The target is the hydrogenase maturation factor HypA from Streptosporangiales, or possibly one domain of it: MHELGIAGAVLRAVERRAAGRRVRRARVRAGALLHISGPALNQAFVSVSDGTVADGAHLDVVIEPARLGCRSCGRTTTSDRMLAICPGCGGTHIDLQSGDGLVLESVQFVEAERKVENEPST

The starting binder is a nanobody of 126 residues: QVQLQESGGGLVQAGGSLRLSCAASGGVSDIIATAWFRQAPGKAREFAAGIRKISGAPDYEDSVKGRFTISRDNAKNTMYLQMNSLKPEDTAVYYCAAQLLMASGSVSNWGDYDYWGKGTQVTVSS

The predicted pose of the binder on its target:
């Protein structure tokens, strides 16, 4: 359900980049703070892409840990959670540098140059 | 589906203030950023302010920095734009927008926004 709506947004972005070309594969980077299940998003994408230029395409989902920067000591921490307190210095001014985004990283297309030489492909 | 409803537009004298609200409903858990765009008569739609849902990090067009403040109430699924020190140049239709994916990696790119409100008119008289 959550992943189904996200899969629709991914499909729309893929369709825009495809510009009518058939899609073989796409890759998304999902921030860990979004709590997206990669397998569930992939399954949802198969469902929403049926009958589109992305029909049959594989969706790679890469989960990216959050990067947190402390204003007090300058340390960077990676985390699967938003932290209120710097683990290095105890400071309370933590900036989220990354980990809350969902970005379409790449799209691979099916090559249009396949030839039909008097017989259908098997 | 995400539905967006703007409110709070109106007529105000230069130097005055308005607070715009954008209530989101439907698939709101999927939203990762929301923004205000504005369109003055005869001009292109332009980014005014945006906010990331999880981090709360705001971003502003240079012409509104220091005058406008974007905020978000996650319990109400509502985004606000506090507009202070309003100028006649701020006159526009203000649109609330939501995105589920940042294809460009930014909150300011209107092409990444999947859902749009109908807009609310803000008119600043001199």
């Amino acid at each position: 359900m959550h992943e189904l709506g996200i899969a629709g947004a991914v499909l729309r972005a893929v369709e825009r980049r495809a510009a009518g070309r058939r899609v073989r594969r796409a890759r998304v980077r999902a921030g860990a703070l979004l709590h997206i299940s990669g397998p569930a998003l992939n399954q949802a994408f198969v469902s929403v892409s049926d009958g589109t230029v992305a029909d049959g395409a594989h969706l790679d989902v890469v989960i990216e840990p959050a990067r947190l920067g402390c204003r007090s000591c300058g340390r960077t921490t990676t985390s699967d959670r938003m932290l209120a307190i710097c683990p290095g210095c105890g400071g309370t001014h933590i900036d989220l540098q990354s980990g809350d985004g969902l970005v379409l990283e790449s799209v691979q297309f099916v090559e249009a140059e396949r030839k039909v030489e008097n017989e259908p492909s098997t | 589906q995400v539905q967006l409803q703007e409110s709070g537009g109106g007529l105000v004298q230069a130097g005055g203030s308005l607070r715009l609200s954008c209530a989101a409903s439907g698939g709101v858990s999927d939203i990762i950023a929301t923004a205000w765009f504005r369109q003055a008569p005869g001009k292109a739609r332009e980014f005014a302010a945006g906010i990331r849902k999880i981090s709360g990090a705001p971003d502003y067009e240079d012409s509104v920095k220091g005058r406008f403040t974007i905020s978000r109430d996650n319990a109400k699924n509502t985004m606000y734009l506090q507009m202070n020190s309003l100028k006649p140049e701020d006159t526009a239709v203000y649109y609330c927008a939501a995105q589920l994916l940042m294809a460009s990696g930014s909150v300011s790119n209107w092409g990444d926004y999947d859902y749009w409100g109908k807009g609310t008119q803000v008119t600043v008289s001199s």

Residues are numbered sequentially along each chain, with no antibody scheme. Every structure and every effect on binding described here is predicted by computation, not measured.

The site combines a helical face of the target with a neighboring strand and loop. From CDR1, binder D30 meets target H2, and binder I32 rests on target L34. From CDR2, binder R52, I54 and S55 gather around target D100. In CDR3, binder L100 and L101 lie against target A9 and V10, the backbone of binder M102 hydrogen bonds to that of target L102, and binder D114 forms a salt bridge with target R12. Each trial makes a swap in the incumbent, the best design so far, and is judged against it.

The first trial is L101W, at a CDR3 leucine that packs against target V10 and L102. The predicted effect is strongly negative. The variant has no reliable docked structure, so its contacts cannot be read, but the indole is probably too large for the space between helix and strand.

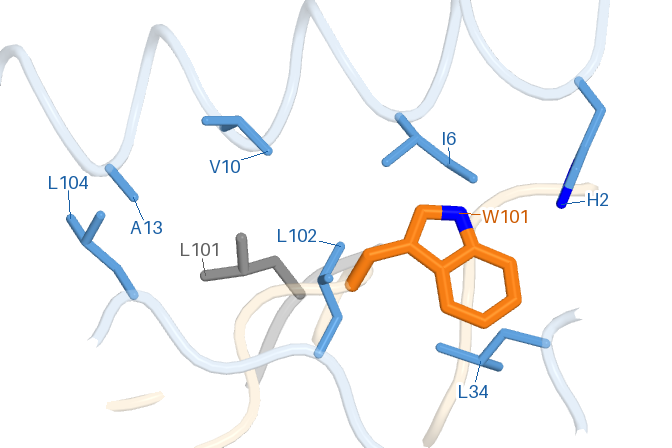
L101W near target V10, A13, L102 and L104, with the old side chain gray, the new one orange and target residues blue. The close-ups each come from a single predicted structure, whose polar contacts are dashed; the text counts only contacts that most of the models share.

Y115I replaces a CDR3 tyrosine that only grazes target R12. This variant is expected to be a much weaker binder, and it cannot be placed on the target with confidence. So faint a contact does not explain the loss; the tyrosine may help hold CDR3 in shape.

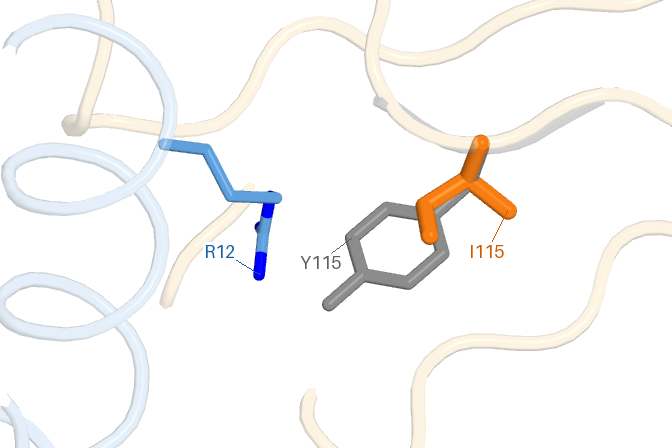
Y115I beside target R12, with the variant laid onto the earlier design's pose.

D30I alters the CDR1 aspartate that hydrogen bonds to target H2 and lies against it. The predicted effect is about neutral, and the incumbent stays. Isoleucine gives up the hydrogen bond and packs on target H2, G5 and I6. Either the exchange is even or neither interaction matters much.

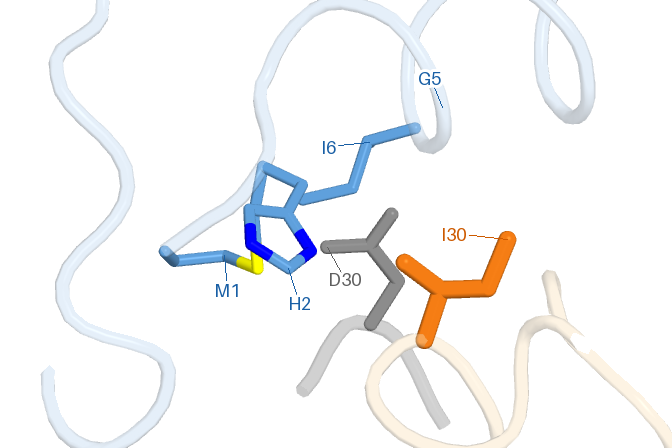
D30I with target M1, H2, G5 and I6.

L101V returns to the leucine that touches target V10 and L102. The variant is expected to be a stronger binder and becomes the incumbent. Valine keeps those contacts and adds target A9, while the backbone of binder A103 gains a hydrogen bond to target R17. A shorter hydrophobic side chain probably lets the loop settle closer to the helix, consistent with the tryptophan result.

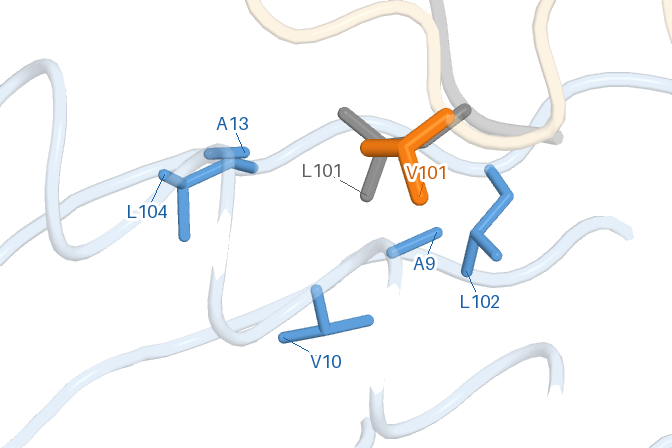
L101V among target A9, V10, A13, L102 and L104.

In R52H, histidine replaces the CDR2 arginine that forms a salt bridge with target D100. The predicted effect is sharply negative, and no dependable pose emerges. Histidine is shorter and mostly uncharged at neutral pH, so it is unlikely to sustain the ion pair.

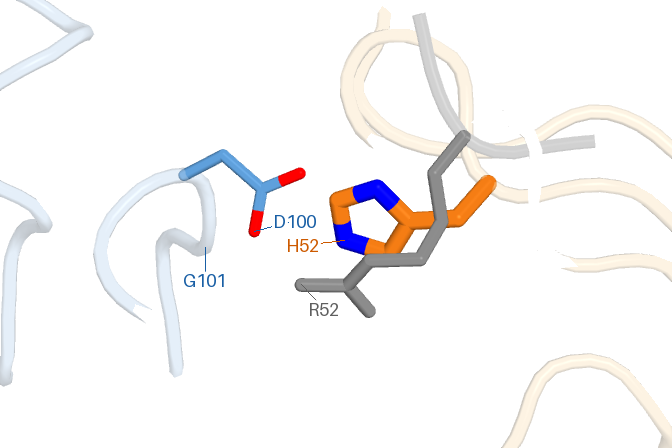
R52H beside target D100 and G101.

R52Y puts tyrosine in place of the same partner of target D100. The result is expected to be a far weaker binder, again without a trustworthy placement. Tyrosine can donate a hydrogen bond but has no positive charge. Together, the two swaps suggest that this position needs arginine's charge and reach, although a poor fit of rings could also contribute.

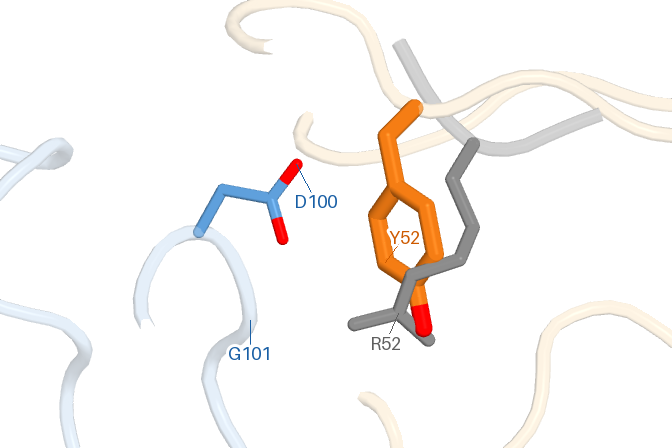
R52Y beside target D100 and G101.

A103T changes the CDR3 alanine whose backbone hydrogen bonds to target R17. The predicted effect is positive, and the swap is kept. Threonine only brushes target A13, R17 and L104, and the bond to R17 is no longer seen, but binder M102 gains a backbone hydrogen bond with target L104. The benefit may therefore lie in longer pairing between CDR3 and the target strand.

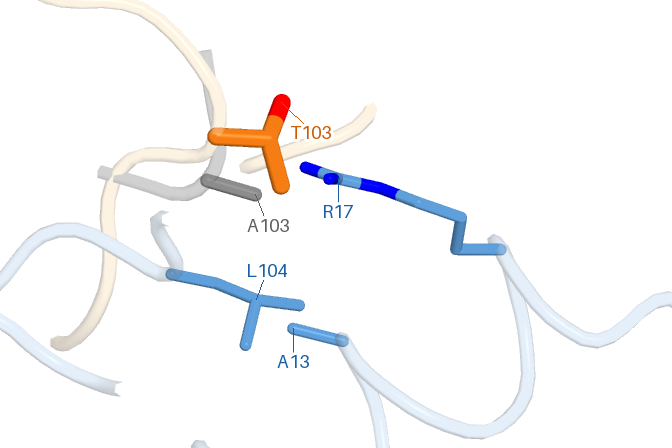
A103T with target A13, R17 and L104.

Next is G111E, at a CDR3 glycine whose backbone hydrogen bonds to target R16. Expected to be a stronger binder, this variant takes over as the incumbent. Glutamate retains the bond and packs against R16. Elsewhere, binder L100 gains contact with target I6, and binder D114 loses a salt bridge it had with R16. Added packing and a negative charge near the arginine plausibly help, though the glutamate shows no salt bridge of its own.

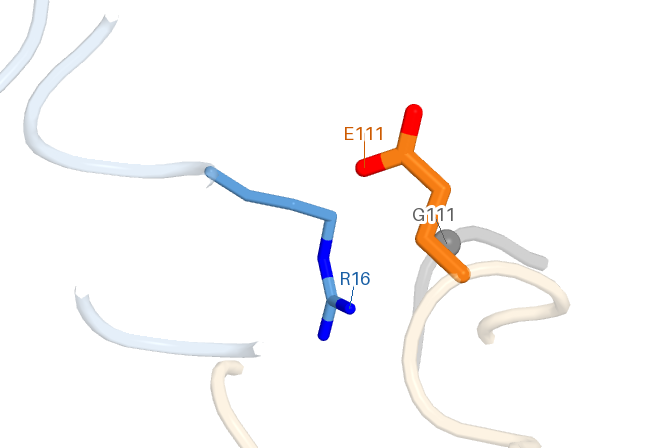
G111E beside target R16.

D30G removes the side chain of the CDR1 aspartate, which now packs on target H2 and I6 and still hydrogen bonds to H2. Predicted binding is essentially unchanged, so aspartate remains. Glycine makes only a glancing contact with target I6. Since isoleucine was also neutral, this side chain appears to contribute little.

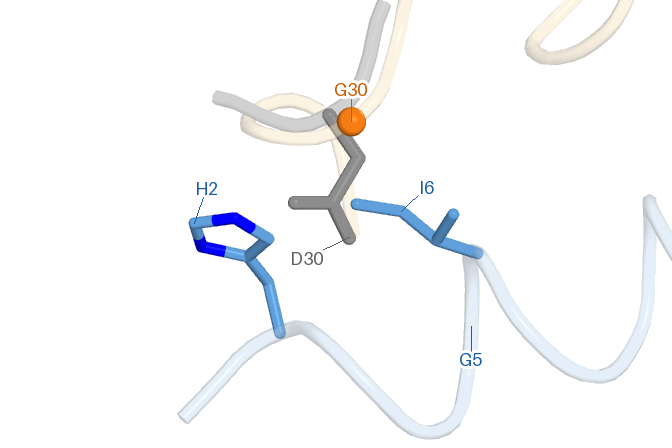
D30G with target H2, G5 and I6.

K53R exchanges a CDR2 lysine that has no lasting contact with the target. The predicted effect is positive, and the swap joins the incumbent. Arginine makes no lasting contact either, although binder I32 now packs on target G101. The cause is unclear, and may be an indirect adjustment of the neighboring loops.

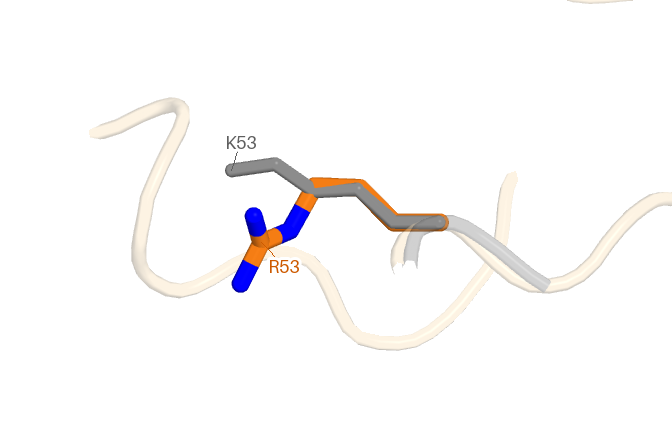
K53R, with no target residue close enough to be drawn.

M102F changes the CDR3 methionine whose backbone pairs with target L102 and L104. The variant is expected to be a weaker binder. Phenylalanine preserves the pairing and packs on target G101 and V103, but binder I32 loses its contacts with target G101 and L102. The rigid ring may gain its own packing at the expense of CDR1.

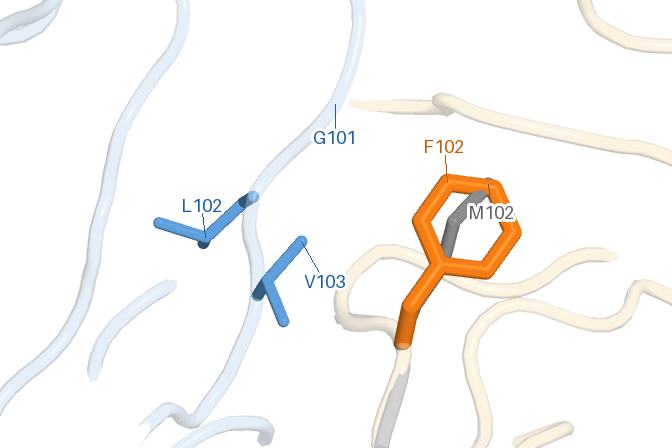
M102F with target G101, L102 and V103.

L100T replaces the CDR3 leucine that rests on target I6 and A9. Here the predicted effect is negative. Threonine scarcely reaches target A9 and L102, and binder I32 loses contact with target G101. A shorter, more polar side chain probably covers this hydrophobic stretch of helix less well.

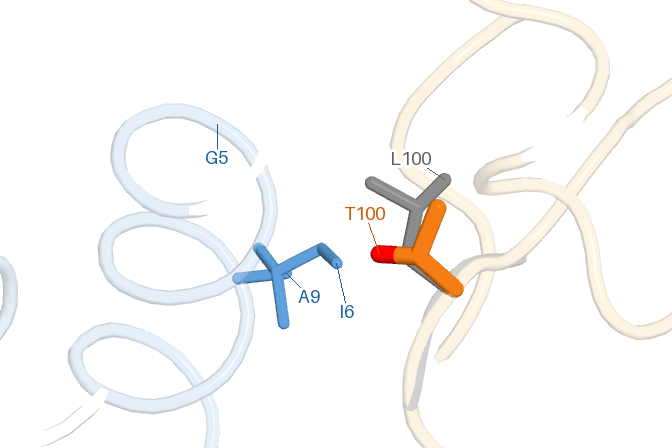
L100T with target G5, I6 and A9.

T103V alters the CDR3 threonine, which in the incumbent packs on target L104. The swap is expected to give a much weaker binder. Valine packs on target A13 instead, and binder E111 no longer packs against target R16. The two side chains are nearly the same shape, which points to a role for the hydroxyl, although the contacts do not reveal one.

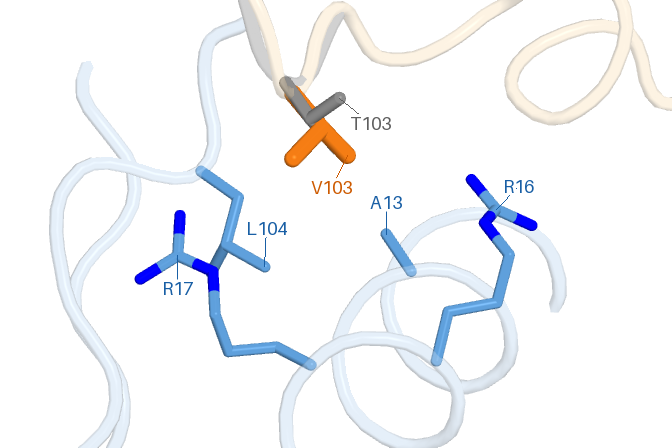
T103V with target A13, R16, R17 and L104.

L100P puts proline in place of the CDR3 leucine on target I6 and A9. The predicted effect is large and negative. The binder shifts, and proline only skims target A9. Binder M102 loses its backbone bond with target L104, binder T103 leaves that same residue, and binder D30 leaves target I6. Like threonine, proline lacks leucine's reach, and its constrained backbone probably also disturbs the strand pairing.

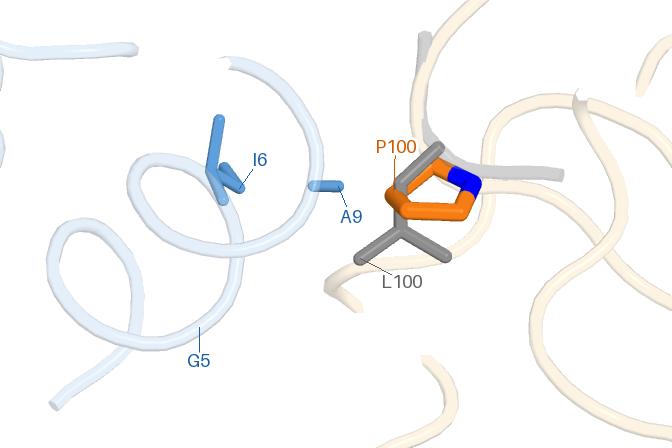
L100P with target G5, I6 and A9.

V101Y replaces the CDR3 valine seated against target A9, V10 and L102. A far weaker binder is expected. The pose moves, with tyrosine lying on target G5, I6 and A9. Binder M102 picks up packing on target A9, L102 and V103, but CDR1 loses its contacts with target I6, L34 and L102. As with tryptophan, the ring seems too bulky for the space that valine fills.

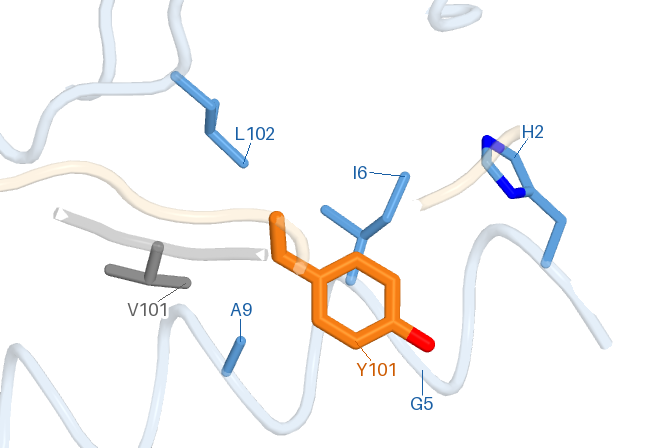
V101Y with target H2, G5, I6, A9 and L102, the old binder laid onto the new pose.

The best design overall carries K53R + L101V + A103T + G111E. It has a confidently modelled interface and is expected to be a much stronger binder than the starting nanobody: QVQLQESGGGLVQAGGSLRLSCAASGGVSDIIATAWFRQAPGKAREFAAGIRRISGAPDYEDSVKGRFTISRDNAKNTMYLQMNSLKPEDTAVYYCAAQLVMTSGSVSNWEDYDYWGKGTQVTVSS

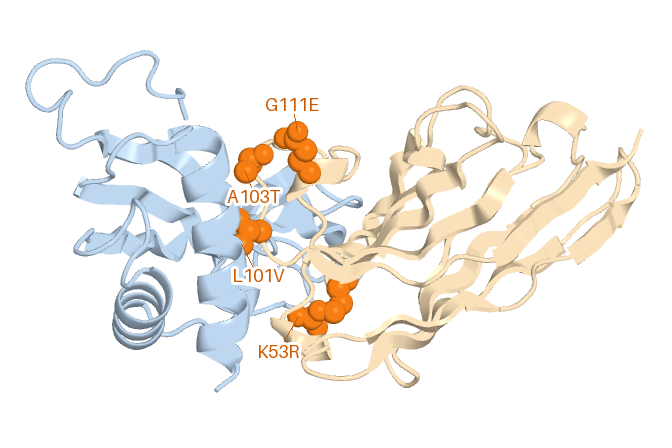
The final complex, with the target pale blue, the binder pale orange and the side chains that differ from the start shown as orange spheres.

Against this target, the predictions favor a CDR3 that pairs its backbone with the strand at target L102 and L104 while covering the adjacent helix. They prefer leucine at binder position 100, on target I6 and A9, and a compact hydrophobic valine at 101, against target A9, V10 and L102. Methionine does better than phenylalanine at binder position 102, and threonine does better than alanine or valine at 103.

Around this core, the predictions favor complementary charge: binder R52 facing target D100, and the acidic binder residues E111, D112 and D114 facing target R16 and R12, though D112 and D114 were not varied. Arginine at binder position 53 and tyrosine at 115 are preferred for reasons the contacts leave open, while position 30 tolerates very different side chains. The swaps to avoid are aromatic rings at binder position 101, threonine or proline at 100, and uncharged replacements for the arginine at 52.